Antibody Fv mutations against the toxin CcdB

Target, CcdB from Pseudomonadota: MARFDIFRMGDALVLDCQADLLSDLPTRIVVPLLPKQKAPPAKKVLNPIFRIDQAEYVLATEFVACVDRRELGAWIGTLSHCERDVVGALNLLLTGF

Starting design: VH: EVQLVESGGGLVQPGGSLRLSCAASGFTSSNYEVNWVRQAPGKGLEWVGQIIVSGSSVTTHYAESVKGRFTISRDDSKNSLYLQMNSLKTEDTAVYYCARNEGYPNSGLEYWGQGTTVTVSS VL: DIVMTQTPLSLSVTPGQPASISCKSSQSLTLYEEMTFLNWVLQKPGQSPQRLIYEASNRASGVPDRFSGSGSGTDFTLKISRVEAEDVGVYYCMQFWSPPTFGQGTKLEIK

Computed backbone of the complex, before any changes:
């Protein structure tokens, strides 16, 4: 598991936001990825939109959660190339910047 | 022109060991999932295990039938993956394939190698 | 493990006629009504498996348009509009919602 890996977690798609330095913890901080058509209206910085496979997904940053790492299922891929946007959303949520 | 080539199959006695190789070429992604799948003579396809490589993270999963006996590893310098098979049983006799995606894993087992044959008999 | 059940297990078809293969999973393979973790694989006689359909309905590169996949959730279908001699082989559905599992295979023959 690496930071910004995409996993299926039950009936949800999630982005793993755990820092790599802290990957040995039994928990992971995750953010849901919602299909654009099912998501609330995206707020510019808070909810960036990413193309994953054949569809667009909204990062639902305000629904960030802590989960047991064993709940992370199928590996879908990674958004490591989108670090700026994800970090920007998390910074806005957590610090107001 | 991606390519997967399995090698290392052969005849081995029960309780013996073999190491299979999966050599990859032409793939562009450094983050990937590879699955090992086997097919016993006259039978269907059976999943054996997988390796997921993402950044410096390496994760493996195994079918219950091989867990503790088989180990998947990689050699970064050779762009190769290995299936180490220990404590082999006659029911491990099969053609072994590696399969990999060029895109997202949800497009599932996109490219397959030619297979390598493992025979476990006395 | 997710159980994949194919019907029929054997199919004998006159050239030029249609064929249909059903695949049922023991649980849903569709996420958000968008992403479906179901592929179809063809193994021709004496060859390694090759991907035929991905995500239930998308043809792999080089696959003729006489092949089509459909379905979502737990029920999936592979159709061949006009069977040709080169279509002989064993067709597998497979899931990758969890560690992959395969259906039993459907052997297609020309009669």
């Amino acid at each position: 598991m690496a930071r910004f890996d995409i996993f299926r977690m039950g009936d949800a798609l999630v982005l793993d936001c755990q820092a790599d330095l802290l990957s040995d913890l039994p928990t992971r901080i995750v953010v849901p990825l919602l299909p654009k058509q099912k998501a609330p209206p995206a707020k510019k910085v808070l909810n960036p939109i990413f193309r994953i496979d054949q569809a667009e997904y909204v990062l639902a940053t305000e629904f960030v959660a802590c989960v047991d790492r064993r709940e992370l299922g199928a590996w879908i891929g990674t958004l490591s190339h989108c670090e700026r946007d994800v970090v920007g959303a998390l910074n806005l949520l957590l610090t107001g910047f | 022109e991606v390519q997967l080539v399995e090698s290392g199959g052969g005849l081995v006695q029960p309780g013996g060991s073999l190491r299979l190789s999966c050599a990859a070429s032409g793939f562009t992604s450094s983050n990937y999932e590879v699955n090992w799948v086997r097919q016993a003579p006259g039978k269907g396809l059976e999943w054996v295990g997988q390796i997921i490589v993402s950044g410096s993270s390496v994760t493996t999963h195994y079918a219950e039938s091989v867990k503790g006996r088989f180990t998947i590893s990689r050699d970064d310098s050779k762009n190769s993956l290995y299936l180490q098979m220990n404590s082999l049983k006659t029911e491990d006799t099969a053609v072994y394939y590696c399969a990999r995606n060029e895109g997202y894993p949800n497009s599932g087992l996109e490219y397959w190698g030619q297979g390598t044959t493992v025979t476990v008999s006395s | 493990d997710i159980v994949m059940t194919q019907t029929p297990l054997s199919l004998s078809v006159t050239p030029g006629q249609p064929a249909s293969i059903s695949c049922k999973s023991s649980q849903s393979l569709t996420l958000y009504e968008e992403m479906t973790f179901l592929n179809w694989v063809l193994q021709k006689p004496g060859q390694s498996p090759q991907r035929l359909i991905y995500e239930a309905s998308n043809r792999a590169s080089g696959v003729p348009d006489r092949f089509s996949g459909s379905g979502s959730g737990t029920d999936f279908t592979l159709k061949i509009s006009r069977v040709e001699a080169e279509d002989v082989g064993v067709y597998y559905c497979m899931q990758f919602w969890s560690p992959p599992t395969f259906g039993q295979g459907t052997k297609l023959e020309i009669k």

The site lies mostly on strands and loops of CcdB. In the starting design, the heavy chain (HC) covers target M1, A2, D5, I6, I52 and the stretch from W75 to T78. The light chain (LC) meets target R8, D11 to L13, P35, K38 and Y57, among others. Residues marked HC or LC belong to the antibody, and numbering runs sequentially along each chain rather than by an antibody scheme. All structures and binding outcomes here are computed, not measured. Each trial mutates the working design, which at first is the starting design.

1. What does LC F37Q + W97E do? Result: predicted binding is much weaker. LC F37 lies against target R8 and I76, while LC W97 rests on R8 and hydrogen-bonds to it through its own backbone. The variant cannot be placed reliably on the target. Removing two aromatic surfaces from around the arginine is a plausible cause, though the trial does not separate them.

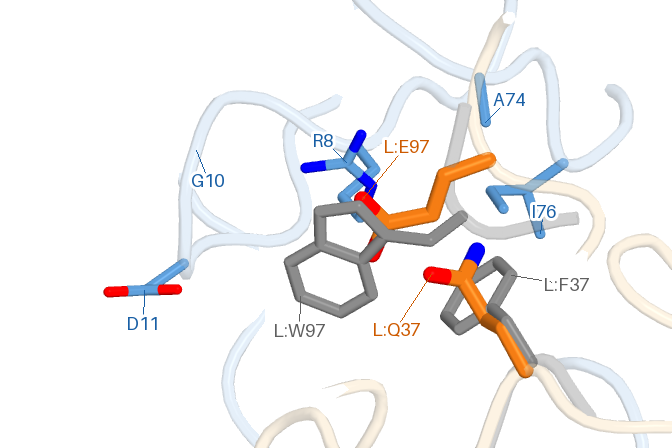
LC F37Q + W97E overlaid on the earlier pose near target R8 and I76, with old side chains gray, new ones orange and target residues blue. These views use one predicted model apiece and draw its polar contacts as dashes; the description keeps to bonds found in a majority of the models.

2. How does HC S57G + Y104F fare? Result: the modelled interaction gets stronger, and both mutations enter the working design. In CDR-H3, HC Y104 contacts target I6, I52 and G77; phenylalanine keeps these and adds I76, T78 and L79. This largely nonpolar patch may prefer a ring without a hydroxyl. Meanwhile HC G57 only grazes target M1, giving up the serine's packing on M1 and A2, and the hydrogen bonds from HC S57 and T59 to the M1 backbone disappear. Neither mutation can take sole credit.

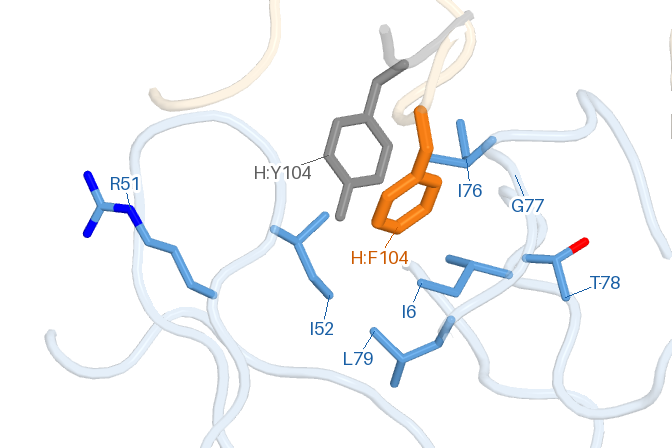
HC Y104F among target I6, I52 and I76 to L79.

3. What happens with HC Y32H + S56L? Result: the variant is a far poorer predicted binder. HC Y32 just brushes target W75, and HC S56 sits against target F7. No dependable bound structure emerges after the change. Leucine may be too bulky for the serine's place, but the histidine could also be responsible.

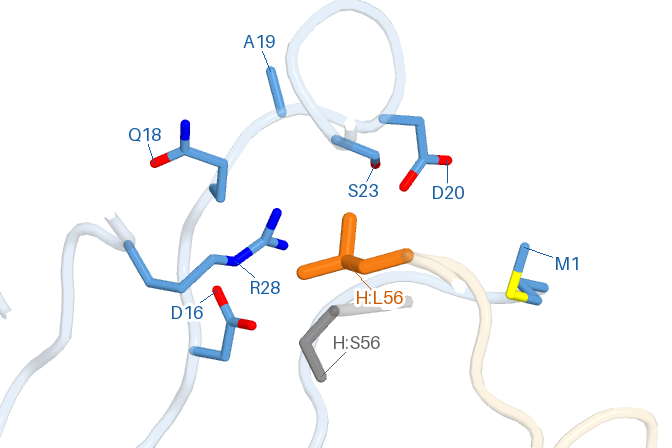
HC S56L overlaid on the earlier pose, with target M1, D16, Q18 and D20.

4. Does LC L31I change anything? Result: the modelled interaction gets much weaker. LC L31, in CDR-L1, nestles against target R8, D11, A12 and L13, whereas the isoleucine variant has no trustworthy placement. The two side chains match in size and are both nonpolar, so shape probably matters here: isoleucine branches closer to the backbone.

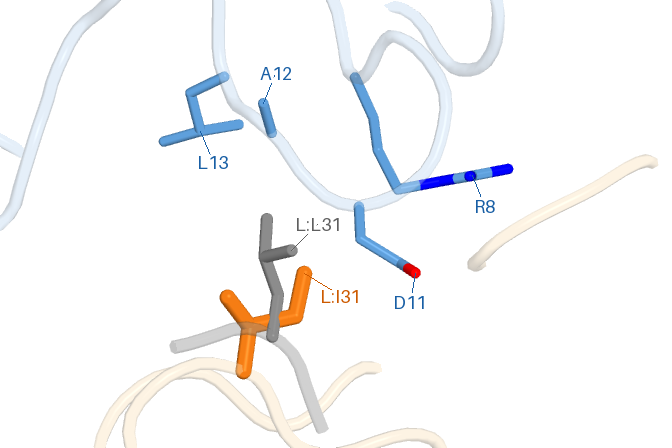
LC L31I overlaid on the earlier pose, beside target R8 and D11 to L13.

5. What is the effect of LC S98K? Result: the variant is predicted to bind far more weakly. LC S98 makes only glancing contact with target R8, and the mutant complex is too uncertain to interpret. A long, positive side chain near that arginine could repel or crowd it.

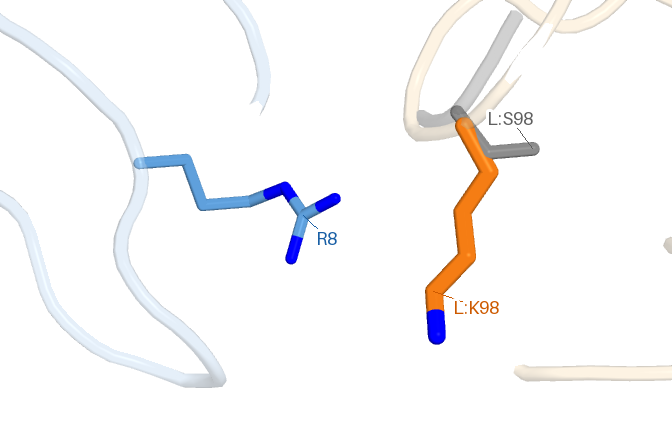
LC S98K overlaid on the earlier pose, next to target R8.

6. How does LC W97Y compare? Result: predicted binding is weaker. Tyrosine retains both the packing and the backbone hydrogen bond with target R8, and even adds a hydrogen bond to target D11. Elsewhere, HC F104 loses touch with target L79. The new bond apparently does not make up for losing tryptophan's broader ring.

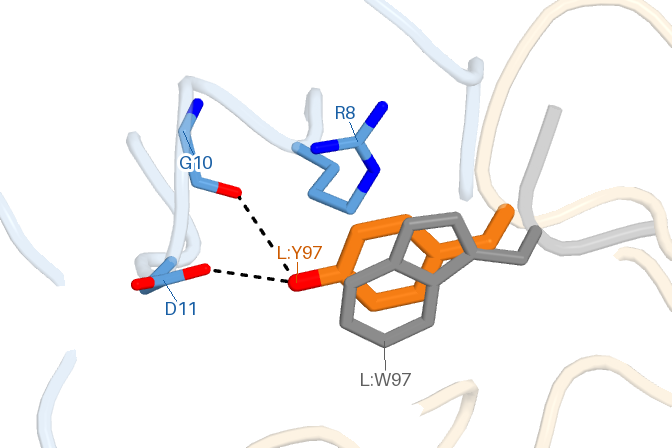
LC W97Y with target R8, G10 and D11.

7. What follows from HC F104Q? Result: the modelled interaction weakens greatly. Phenylalanine packs against target I6, I52 and I76 to L79, while glutamine merely skims I76 and G77. A flexible polar side chain seems a poor substitute for a ring on this hydrophobic surface.

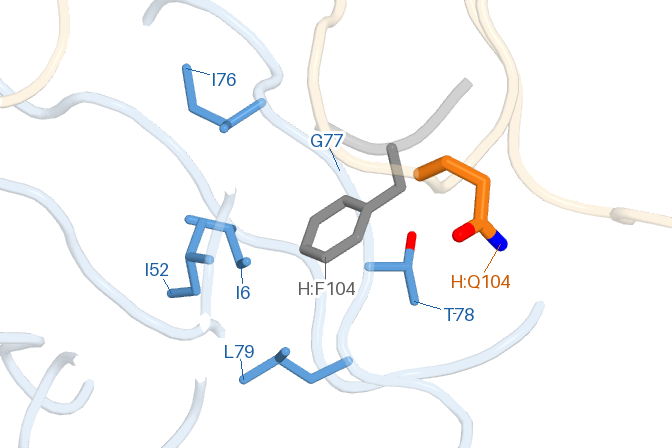
HC F104Q with target I6, I52, I76 and G77.

8. What about HC N31F + LC W97S? Result: this is a much poorer predicted binder. In the working design, HC N31 contacts target M1, A2 and W75 and hydrogen-bonds to D5, T78 and the A2 backbone. Phenylalanine cannot form those bonds and simply leans on W75 and T78. LC S97 still touches target R8 but loses the backbone hydrogen bond. Both sites give up polar contacts, so either could account for the drop.

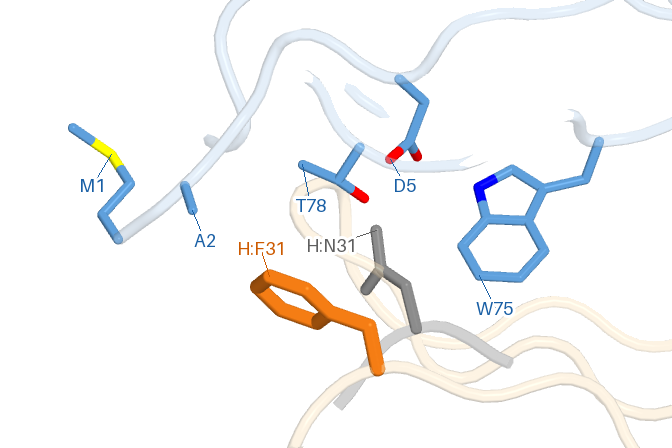
HC N31F with target M1, A2, D5, W75 and T78.

9. What does HC E33Y do? Result: predicted binding is far weaker. Glutamate and tyrosine at this CDR-H1 position both rest on target W75, but a backbone-to-backbone hydrogen bond between HC N106 and target I76 is lost. The larger ring may disturb how the neighbouring CDR-H3 sits.

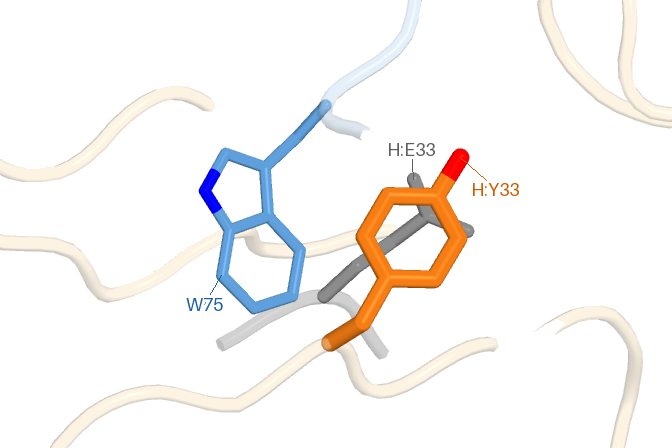
HC E33Y beside target W75.

10. And what does HC E33L do? Result: the variant is predicted to bind more tightly and becomes the working design. Leucine contacts target W75 as glutamate does, and a medium-sized nonpolar side chain plausibly suits the indole better than a charged or bulky one. Other contacts shift too. LC Y32 gains target L34 and LC M35 gains target I76, while CDR-H3 loses packing on target L79 and D53 and a hydrogen bond to the W75 backbone.

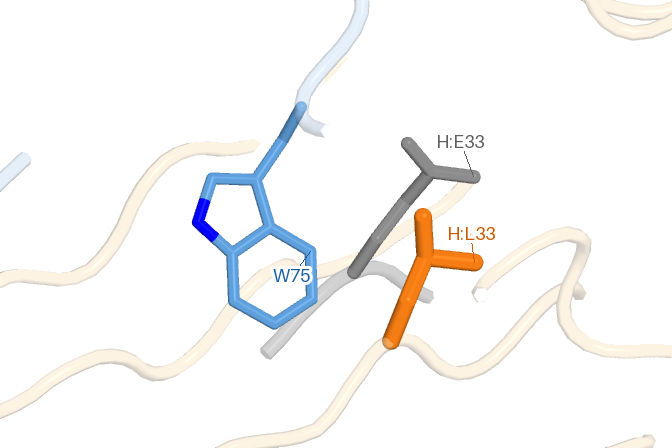
HC E33L beside target W75.

11. How does LC Y32I + S98E fare? Result: the modelled interaction gets far weaker. LC Y32 lies among target A12, L13, L34, P35, K38 and Y57, and hydrogen-bonds to the backbone of target L13 and L33. LC S98 hardly reaches target R8. The variant yields no reliable complex. Isoleucine lacks tyrosine's ring and hydroxyl, a likely cost, but the glutamate may contribute as well.

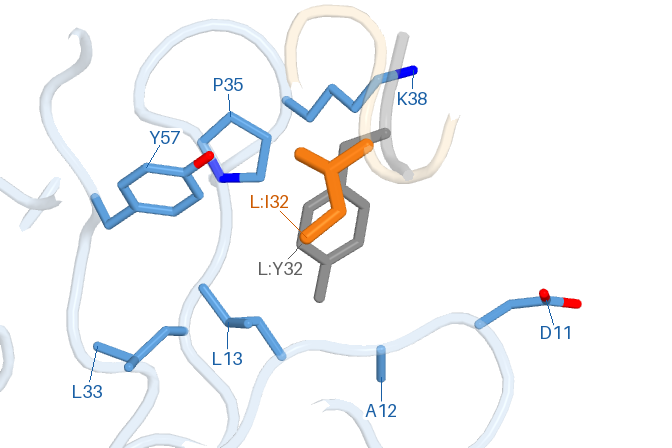
LC Y32I overlaid on the earlier pose, among target L13, L33, P35 and Y57.

12. What happens with LC W97L? Result: it is predicted to bind much more weakly. Tryptophan packs and hydrogen-bonds with target R8, but with leucine the binding arrangement is uncertain. Since tyrosine costs less at this position, a flat aromatic face against the arginine seems to matter beyond hydrophobicity alone.

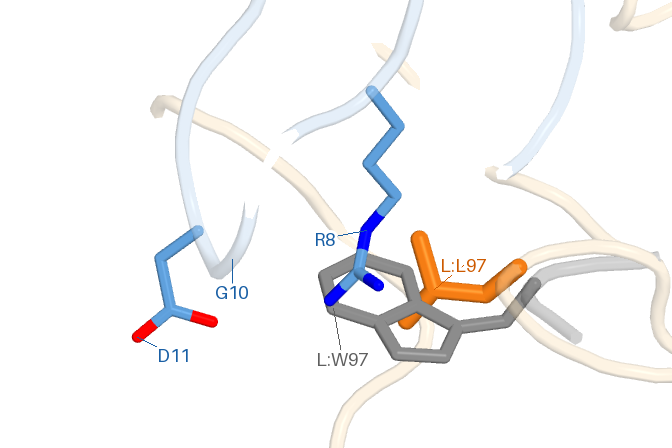
LC W97L with target R8, G10 and D11.

13. What comes of HC N31T + LC S98Q? Result: predicted binding is much weaker. HC position 31 touches target W75 before and after, and LC position 98 stays at the fringe of target R8. The contacts do not explain this loss.

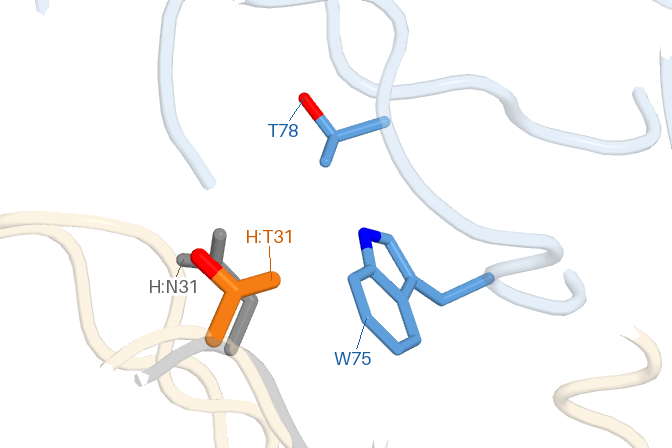
HC N31T with target W75 and T78.

14. Does LC E33D make a difference? Result: predicted binding is about the same, and the working design keeps LC E33. The glutamate only grazes target K38 in the current model, whereas aspartate forms a salt bridge with it. Such pairs often add little when water competes for both charges, which may be the case here.

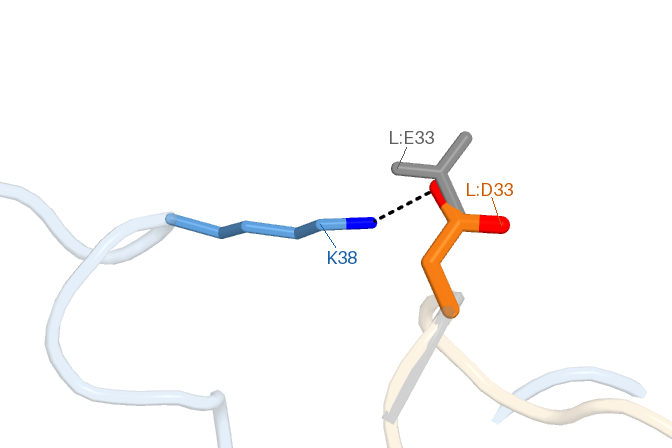
LC E33D beside target K38.

15. What is the effect of HC G57S? Result: the variant is a better predicted binder, so the starting serine returns to the working design. Glycine scarcely meets target M1, while serine packs against M1 and A2 and hydrogen-bonds to the M1 backbone. LC M35 loses its contact with target I76. The outcome suggests that the gain in trial 2 comes from HC Y104F.

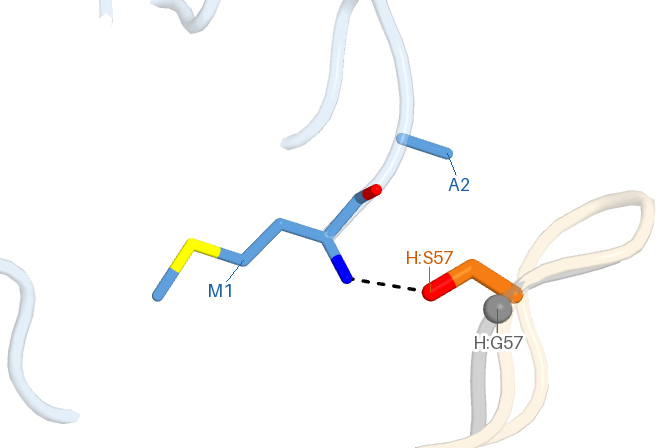
HC G57S with target M1 and A2.

16. How does HC L33Q compare? Result: the modelled interaction gets weaker, and leucine stays. Both side chains lie against target W75, so the difference is probably one of polarity. Glutamine, like glutamate, brings a polar tip to a surface that appears to prefer an aliphatic partner.

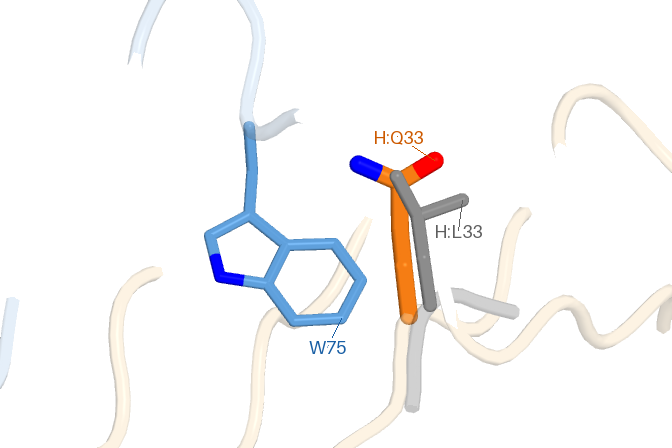
HC L33Q beside target W75.

The best design of the series carries HC E33L + Y104F and is predicted to bind far more tightly than the starting design.

Final design: VH: EVQLVESGGGLVQPGGSLRLSCAASGFTSSNYLVNWVRQAPGKGLEWVGQIIVSGSSVTTHYAESVKGRFTISRDDSKNSLYLQMNSLKTEDTAVYYCARNEGFPNSGLEYWGQGTTVTVSS VL: DIVMTQTPLSLSVTPGQPASISCKSSQSLTLYEEMTFLNWVLQKPGQSPQRLIYEASNRASGVPDRFSGSGSGTDFTLKISRVEAEDVGVYYCMQFWSPPTFGQGTKLEIK

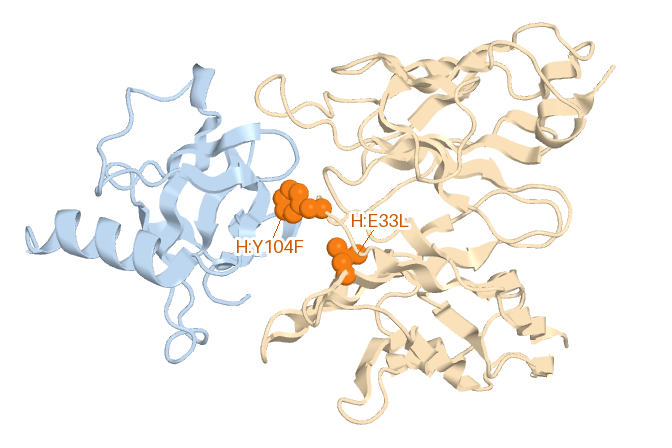
The final complex, with CcdB pale blue, the antibody pale orange and the side chains that differ from the start as orange spheres.

What does CcdB want from a binder? On the heavy chain, the predictions favor phenylalanine at HC 104 for the nonpolar patch of target I6, I52 and I76, leucine at HC 33 against target W75, and serine at HC 57 to hydrogen-bond with the backbone of target M1. On the light chain, they favor tryptophan at LC 97 against target R8 and leucine at LC 31 beside target D11 to L13. Either acidic residue serves at LC 33, near target K38. LC Y32, LC F37 and HC N31 also look worth keeping, although they are changed only in paired mutations.

The predictions disfavor glutamine at HC 104, polar or bulky aromatic residues at HC 33, smaller side chains at LC 97, isoleucine at LC 31 and lysine at LC 98. Overall they reward well-fitted nonpolar and aromatic packing, while an added hydrogen bond or salt bridge does not by itself ensure stronger predicted binding.